Two chains are modelled together here. The first is the target, a response regulatory domain-containing protein from a Candidatus Lokiarchaeota archaeon.

Target sequence: MVSIFIVEDDLSLQKLYEMMISTFGFKVVGKANNGKEAIEMYNALNNKPNVILMDHRMPVQNGLDTALILLKLKKPPKIIFTSADISIRSRALAIGGLTFLEKPFTVRALHNEIIKALAKS

The second is the binder, a 93-residue minibinder.

Starting binder sequence: SEEVEEVAERIKRLVERIVERFRDLDAEDRDRVFDRLAEIYYDVENQPSEERLEKFERIEEALEEILENPEDNPVEALIDVLEDYIAELRRSQ

Predicted structure:
């Protein structure tokens, strides 16, 4: 079963993304409201998620800084970076190990991006 | 500002209920419906303002009608209703 961890500060968007993901037959195993919380929760999960859906603009710690920390792990997660600000796309892709999904995105686009992220090794 | 934020919150909850009500659609119909619901959800989340209050109230009414008459809203009728309100949201730009 594909497992997803959502990092998004807006609780309503978290619910929307969880609903979209459930329609794919995937499971949401965690939800964090900012990057610091995301790192703490990720480290606490016994079974690490297959994919992290990571928003950029968040209080406390933004998505890019959070992704950089997580990608330094011995077995880093697959990260889909989301943002309404297309200007950060080049920075996100330059980091490597990330994919990028512009908000607003379709149900089909999210599904395809998750599959693409899982195919990367 | 309080009033528009309250309407936006009610719209988001209506979208959640519609997703739950129509969760048994086949994949193609599901994607078509949920793409439009996600667009509405995103728009009310990111652009709540007093000048959009009347449009949000109309969206709220349309979503309530869908929930009140679920047996009367086959997929194509549901899509048509959602598309009408998406067009109205975009027109306000």
């Amino acid at each position: 079963m594909v497992s997803i961890f959502i990092v998004e500060d807006d609780l309503s968007l978290q619910k929307l993304y969880e609903m979209m993901i459930s329609t794919f037959g995937f499971k949401v195993v965690g939800k964090a409201n900012n990057g610091k919380e995301a790192i703490e929760m990720y480290n606490a999960l016994n079974n690490k998620p297959n994919v992290i859906l990571m928003d950029h603009r968040m209080p406390v710690q933004n998505g890019l800084d959070t992704a950089l920390i997580l990608l330094k792990l011995k077995k880093p997660p697959k990260i889909i970076f989301t943002s309404a600000d297309i200007s950060i796309r080049s920075r996100a892709l330059a980091i490597g190990g990330l994919t990028f999904l512009e908000k607003p995105f379709t149900v089909r686009a999210l599904h395809n991006e998750i599959i693409k992220a899982l195919a990367k090794s | 500002s309080e009033e528009v934020e309250e309407v936006a919150e009610r719209i988001k909850r209506l979208v959640e209920r519609i997703v739950e009500r129509f969760r048994d659609l086949d994949a193609e119909d599901r994607d078509r419906v949920f793409d439009r619901l996600a667009e509405i959800y995103y728009d009310v989340e990111n652009q709540p303002s007093e000048e959009r209050l009347e449009k949000f109230e109309r969206i709220e009414e349309a979503l309530e009608e869908i929930l009140e008459n679920p047996e009367d809203n086959p997929v194509e009728a549901l899509i048509d209703v959602l598309e009408d309100y998406i067009a109205e949201l975009r027109r306000s730009q």

The site on the target combines helix residues, namely Leu11, Ser12, Leu13, Lys15, Leu16, Tyr17, Met19, Met20, Thr23 and Val107, with loop residues Asp10, Ala84, Lys103, Pro104, Phe105 and Thr106. Much of this surface is greasy: leucines, methionines, a proline and two aromatic rings. Charge sits around it, negative at Asp10 and positive at Lys15 and Lys103. A partner therefore has to offer nonpolar surface and well-placed polar groups together. Structures and binding effects alike are computed, not measured, and may be wrong.

The starting binder is the first parent sequence. Its model does not settle on a reliable placement against the target, so its contacts cannot be read with any trust.

The first variant puts serine in place of Glu45, on the binder's second helix. A long, negatively charged side chain gives way to a short, neutral one. Predicted binding is weaker, and the parent sequence stays as it was. Neither model is placed reliably, so no contact can explain the result.

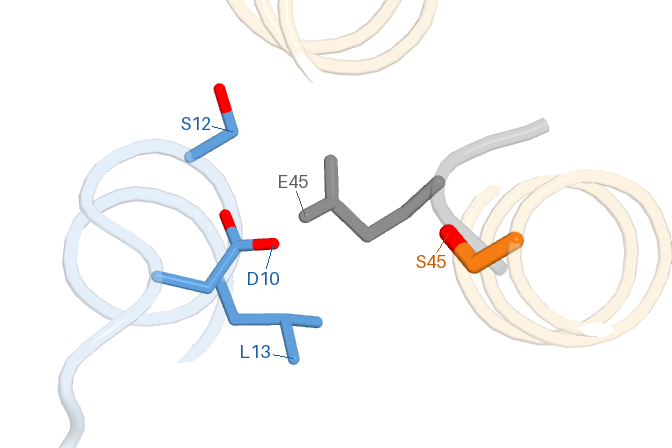
Serine in place of the binder's Glu45, with the old side chain in gray, the new one in orange and the target's Asp10, Ser12 and Leu13 in blue. The close-ups each come from a single predicted structure, whose polar contacts are dashed; the text counts only contacts that most of the models share.

The next variant has leucine in place of Asp35, also on the second helix. The substitution trades a small acid for a nonpolar side chain of greater bulk. It is expected to reduce affinity and is not kept. The placement remains uncertain, but losing the polar group is one plausible cause.

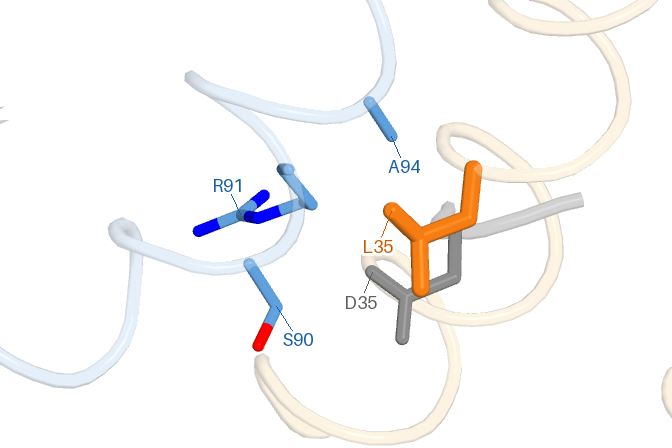
Leucine in place of the binder's Asp35, with the old binder laid onto the new pose and the target's Ser90, Arg91 and Ala94 drawn.

Glutamine in place of Asp35 tests the same position differently. It is polar like aspartate, but longer and uncharged. The modelled interaction gets weaker here too, and Asp35 stays. Polarity alone does not seem to be enough; the extra length or the missing charge may matter, though the uncertain pose cannot show which.

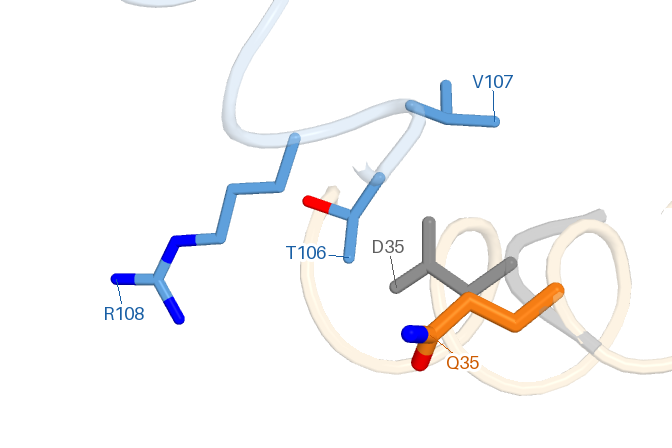
Glutamine in place of the binder's Asp35, with the target's Thr106, Val107 and Arg108 drawn.

Another variant carries arginine in place of Glu9, on the binder's first helix, reversing the charge from negative to positive. This substitution is expected to hurt, and the parent sequence is unchanged. With no dependable pose before or after, the contacts offer no reason.

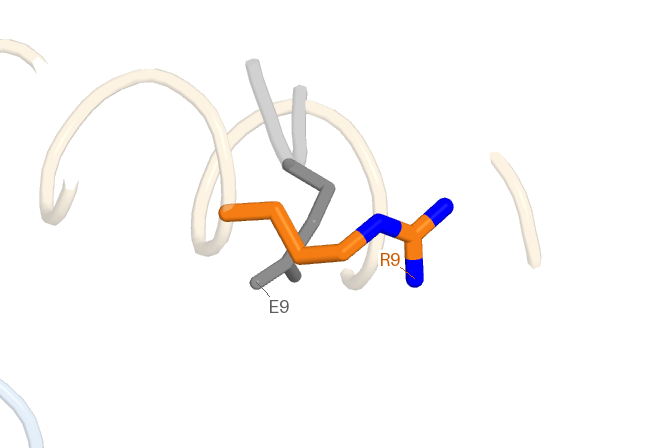
Arginine in place of the binder's Glu9, with the old binder laid onto the new pose and no target residue close enough to be drawn.

Isoleucine in place of Tyr42, on the second helix, exchanges an aromatic ring with a hydroxyl for a smaller, purely nonpolar side chain. Predicted binding is weaker, so Tyr42 remains. The loss of the ring or its hydroxyl may contribute, but no reliable contacts are available to confirm it.

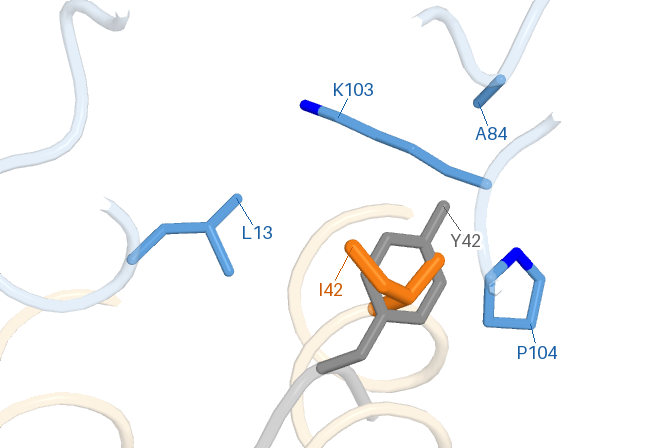
Isoleucine in place of the binder's Tyr42, with the target's Leu13, Ala84, Lys103 and Pro104 drawn.

Glutamate in place of Asp35 keeps the negative charge and lengthens the side chain by one carbon. Even this conservative substitution is expected to reduce affinity, and it is dropped. Since the charge is preserved, the added length is the likelier problem, although the pose is again too uncertain to prove it.

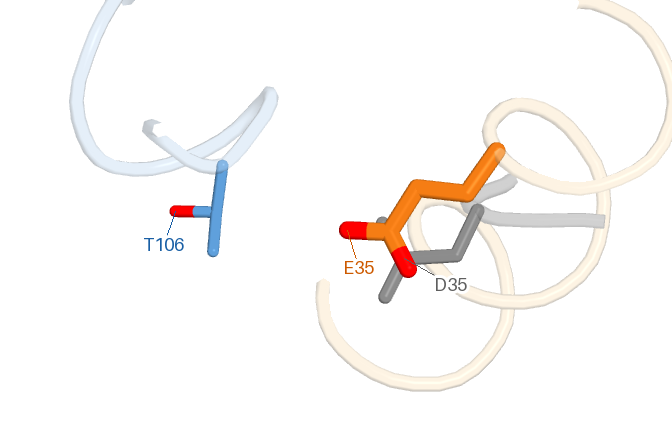
Glutamate in place of the binder's Asp35, with the old binder laid onto the new pose and the target's Thr106 drawn.

The following variant has isoleucine in place of Ala38, midway along the second helix. Alanine offers only a methyl group; isoleucine is larger and equally nonpolar. Here the modelled interaction gets stronger, and the substitution is carried forward. The model now has a dependable placement, in which Ile38 lies against the target's Leu16, Met20 and Phe105. The added greasy surface probably suits these nonpolar neighbors.

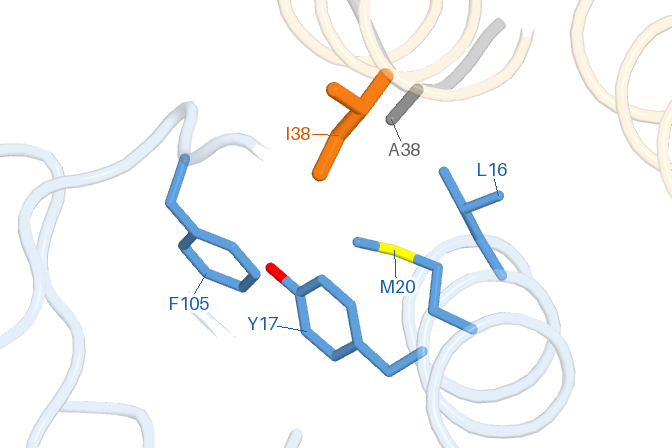
Isoleucine in place of the binder's Ala38, with the target's Leu16, Tyr17, Met20 and Phe105 drawn.

With contacts now readable, the next variant combines two substitutions: glutamate in place of Asp35 and histidine in place of Tyr41. In the parent sequence, Asp35 rests against the target's Thr106, and its side chain hydrogen-bonds to the backbone of Val107. Tyr41 hydrogen-bonds to the backbone of Ser12 and touches Ser12, Leu13 and Leu16. Predicted binding becomes much weaker, and both original residues are retained. The reliable pose is lost as well. Disturbing two contact residues at once may be the cause, but the pair cannot be separated.

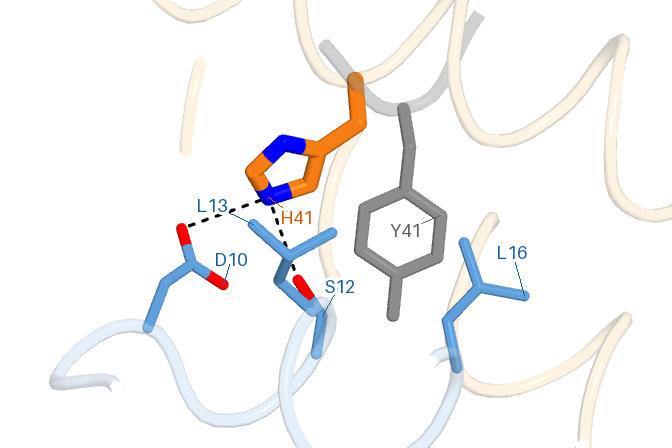
Histidine in place of the binder's Tyr41, with the target's Asp10, Ser12, Leu13 and Leu16 drawn.

Isoleucine in place of Glu45 removes a negative charge that lies close to the target's Asp10, also negative. On simple electrostatics, that might look like an improvement. Yet the substitution is expected to hurt, and Glu45 stays. The new model has no trustworthy pose, and the parent's contacts do not explain why losing this apparently awkward charge should be costly.

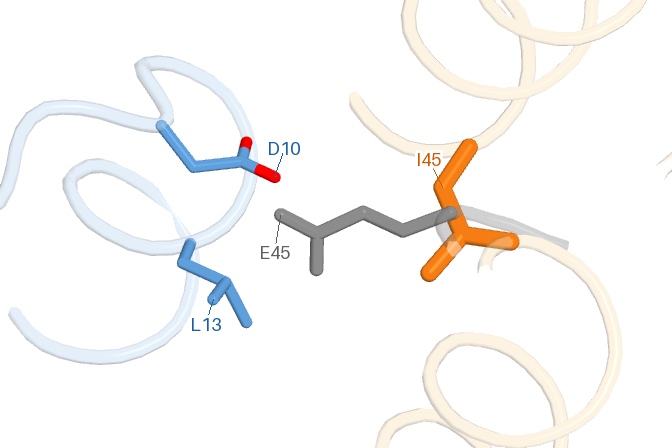
Isoleucine in place of the binder's Glu45, with the target's Asp10 and Leu13 drawn.

Two substitutions again arrive together: glutamine in place of Glu20, on the first helix, and leucine in place of Phe34, on the second. Glu20 forms a salt bridge with the target's Lys15 and lies against Met19, while Phe34 makes only slight contact with Met20 and Val107. The modelled interaction gets much weaker, and neither substitution is kept. No reliable pose remains. Glutamine cannot form the charged pair with Lys15, which may account for part of the loss, but the contribution of Phe34 is not isolated.

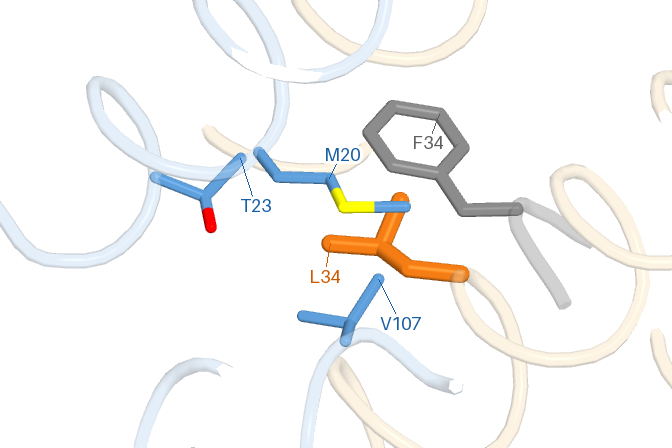
Leucine in place of the binder's Phe34, with the target's Met20, Thr23 and Val107 drawn.

Position 38 comes up again with histidine in place of Ile38. In the parent sequence, the isoleucine touches Leu16, Met20 and Phe105. Histidine brings an aromatic ring that can also hydrogen-bond. Predicted binding is much stronger, and His38 joins the parent sequence. It contacts Leu16, Tyr17, Pro104 and Phe105, and its side chain hydrogen-bonds to Tyr17 and to the backbone of Phe105. The gain comes even though the binder's Lys12 loses its salt bridge with Asp10. The likely reason is that histidine can be both a flat packing surface and a polar partner.

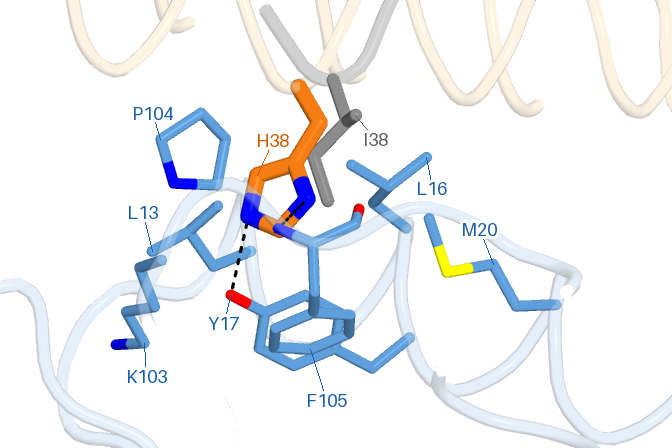
Histidine in place of the binder's Ile38, with the target's Leu13, Leu16, Tyr17, Met20, Lys103, Pro104 and Phe105 drawn.

The next variant has tyrosine in place of Phe34 and isoleucine in place of Tyr42. Phe34 now lies against Leu16, Met19, Met20 and Val107; Tyr42 touches Leu13, Ala84, Lys103 and Pro104 and hydrogen-bonds to Lys103. Together the substitutions are expected to enhance affinity, and both are carried forward. Tyr34 keeps all of its predecessor's contacts. Ile42 keeps Leu13, Lys103 and Pro104 but gives up Ala84 and the hydrogen bond. Nearby, Tyr41 gains contact with Ser12, while Lys12 loses a backbone hydrogen bond to that residue. An aromatic ring at 34 and a nonpolar side chain at 42 both suit their greasy neighbors, but which one drives the gain is unknown.

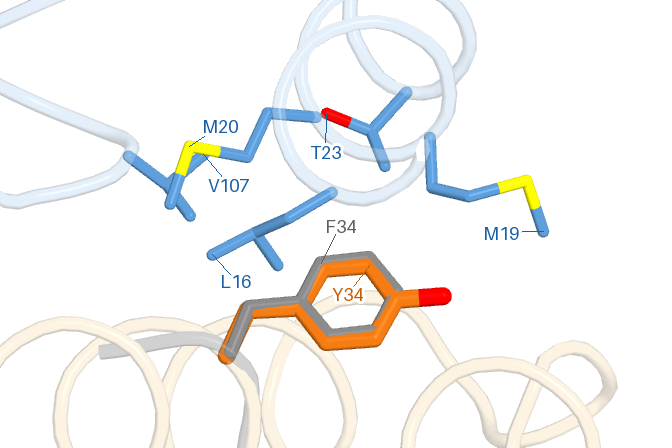
Tyrosine in place of the binder's Phe34, with the target's Leu16, Met19, Met20, Thr23 and Val107 drawn.

Leucine in place of His38 asks how much the histidine depends on its polar side. His38 touches Leu16, Tyr17, Met20, Pro104 and Phe105, with hydrogen bonds to Tyr17 and the Phe105 backbone. The modelled interaction gets much weaker, and His38 stays. Leu38 touches the same five residues but makes neither hydrogen bond. Contacts from Glu16 to Ser12 and from Arg23 to Met19 also disappear. The missing hydrogen bonds are the most direct explanation.

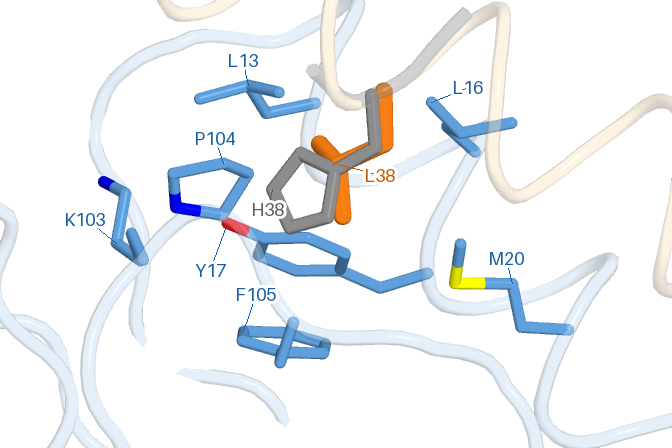
Leucine in place of the binder's His38, with the target's Leu13, Leu16, Tyr17, Met20, Lys103, Pro104 and Phe105 drawn.

Next comes leucine in place of Tyr41. The tyrosine hydrogen-bonds to Asp10 and touches Asp10, Ser12 and Leu13. Despite the loss of that hydrogen bond, predicted binding is stronger, and Leu41 enters the parent sequence. The leucine still touches Ser12 and Leu13, while Lys12 regains both its salt bridge with Asp10 and its backbone hydrogen bond to Ser12. Val19 and Arg23 each lose a contact, with Leu16 and Met19 respectively. The nonpolar side chain probably suits Leu13, and the charged pair at Asp10 may more than replace the tyrosine's hydrogen bond.

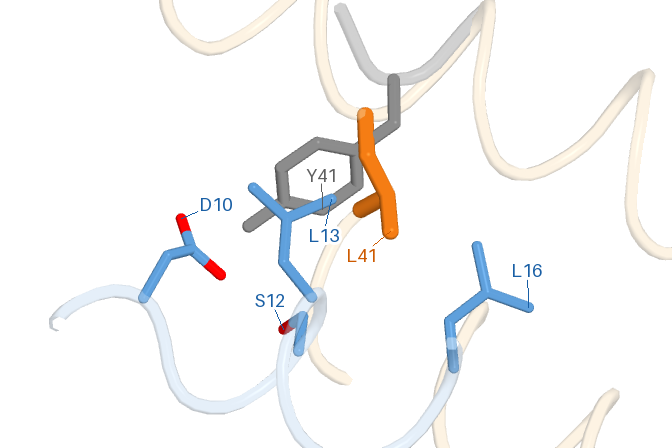
Leucine in place of the binder's Tyr41, with the target's Asp10, Ser12, Leu13 and Leu16 drawn.

Isoleucine in place of His38 restores an earlier residue in a changed setting. The histidine still has its five packing partners and two hydrogen bonds. The substitution is expected to reduce affinity greatly, and it is rejected. Ile38 touches only Leu16, Met20 and Pro104, and Lys12 loses its backbone hydrogen bond to Ser12. As with leucine, a purely nonpolar side chain cannot replace the histidine's hydrogen bonds.

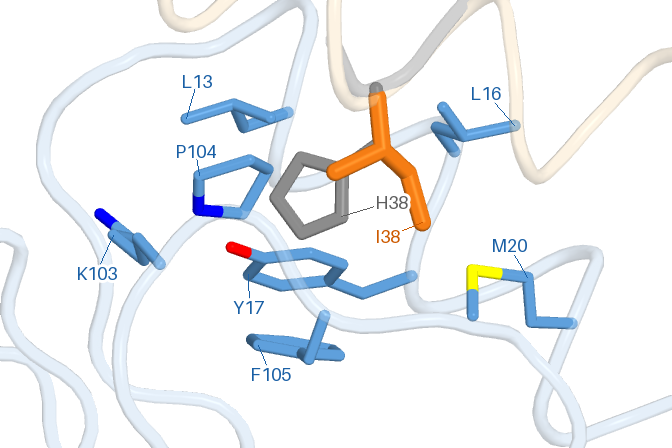
Isoleucine in place of the binder's His38, with the target's Leu13, Leu16, Tyr17, Met20, Lys103, Pro104 and Phe105 drawn.

Asparagine in place of Asp35 removes the charge while nearly preserving size and shape. Asp35 touches Thr106 and hydrogen-bonds through its side chain to the backbone of Val107. Predicted binding is essentially unchanged, and the parent sequence keeps its aspartate. Asn35 makes the same contacts, although Lys12 and Glu16 each lose a hydrogen bond to Ser12. A short polar side chain seems to suffice here, with or without the charge.

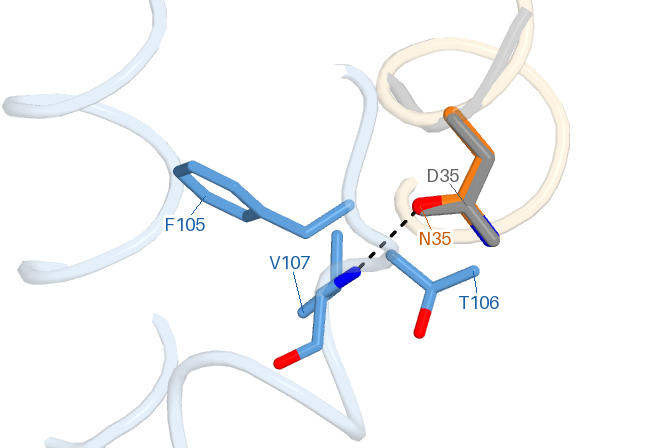
Asparagine in place of the binder's Asp35, with the target's Phe105, Thr106 and Val107 drawn.

Leucine in place of Ile11, on the first helix, rearranges a nonpolar side chain without changing its size. Ile11 has no lasting contact with the target. The modelled interaction stays about the same, and Ile11 is retained. Leu11 makes no lasting contact either, though the binder's Leu41 gains one with the target's Leu16. A position away from the interface would be expected to tolerate so small a change.

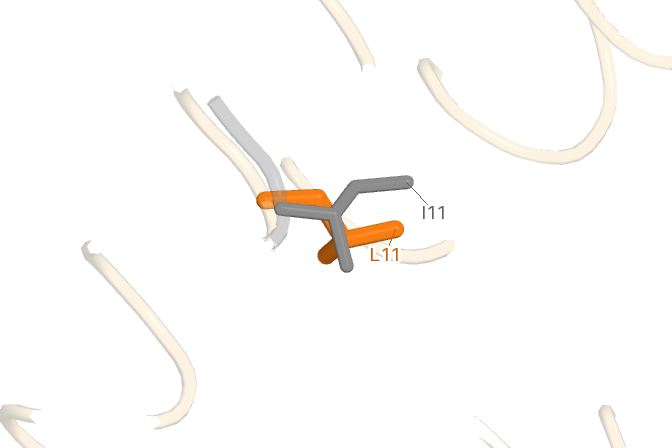
Leucine in place of the binder's Ile11, with no target residue close enough to be drawn.

The strongest predicted binder is therefore the parent sequence with Tyr34, His38, Leu41 and Ile42. Its predicted binding is much stronger than that of the starting binder, and its modelled placement is dependable.

Final binder sequence: SEEVEEVAERIKRLVERIVERFRDLDAEDRDRVYDRLHEILIDVENQPSEERLEKFERIEEALEEILENPEDNPVEALIDVLEDYIAELRRSQ

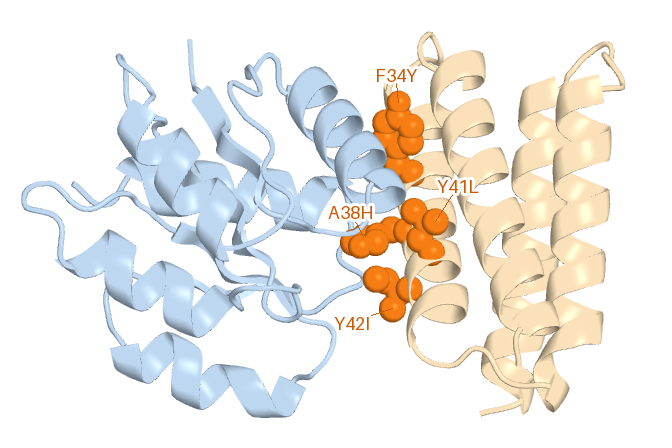
The whole final complex, with the target in pale blue, the binder in pale orange and the side chains that differ from the start as orange spheres.

The predictions favor a binder whose second helix covers the greasy patch while placing a few polar groups precisely. Position 38 carries the clearest lesson. Isoleucine is predicted to be better than alanine, but histidine is much better than isoleucine or leucine, so this spot wants a ring that packs near Leu16 and Phe105 and also hydrogen-bonds to Tyr17 and the Phe105 backbone. Purely nonpolar side chains are best avoided there.

Position 35 wants a short polar side chain beside Thr106 and Val107. Aspartate and asparagine are predicted to be about equal, whereas leucine, glutamine and glutamate look worse, though those were compared without a reliable pose.

Position 41 favors leucine over tyrosine against Ser12 and Leu13; histidine was tried only alongside another substitution, so its own effect is unknown. An aromatic residue at 34 fits among Leu16, Met19, Met20 and Val107, but its benefit is not isolated. Nor is that of isoleucine at 42, which is predicted to hurt alone in the starting binder and to help when paired with Tyr34 later.

On the first helix, Lys12 and Glu20 offer charges that match the target's Asp10 and Lys15. Keeping both is sensible, although neither was tested alone. Glu45 deserves caution: it sits near the like-charged Asp10, yet both serine and isoleucine are predicted to be worse, for reasons the contacts leave open.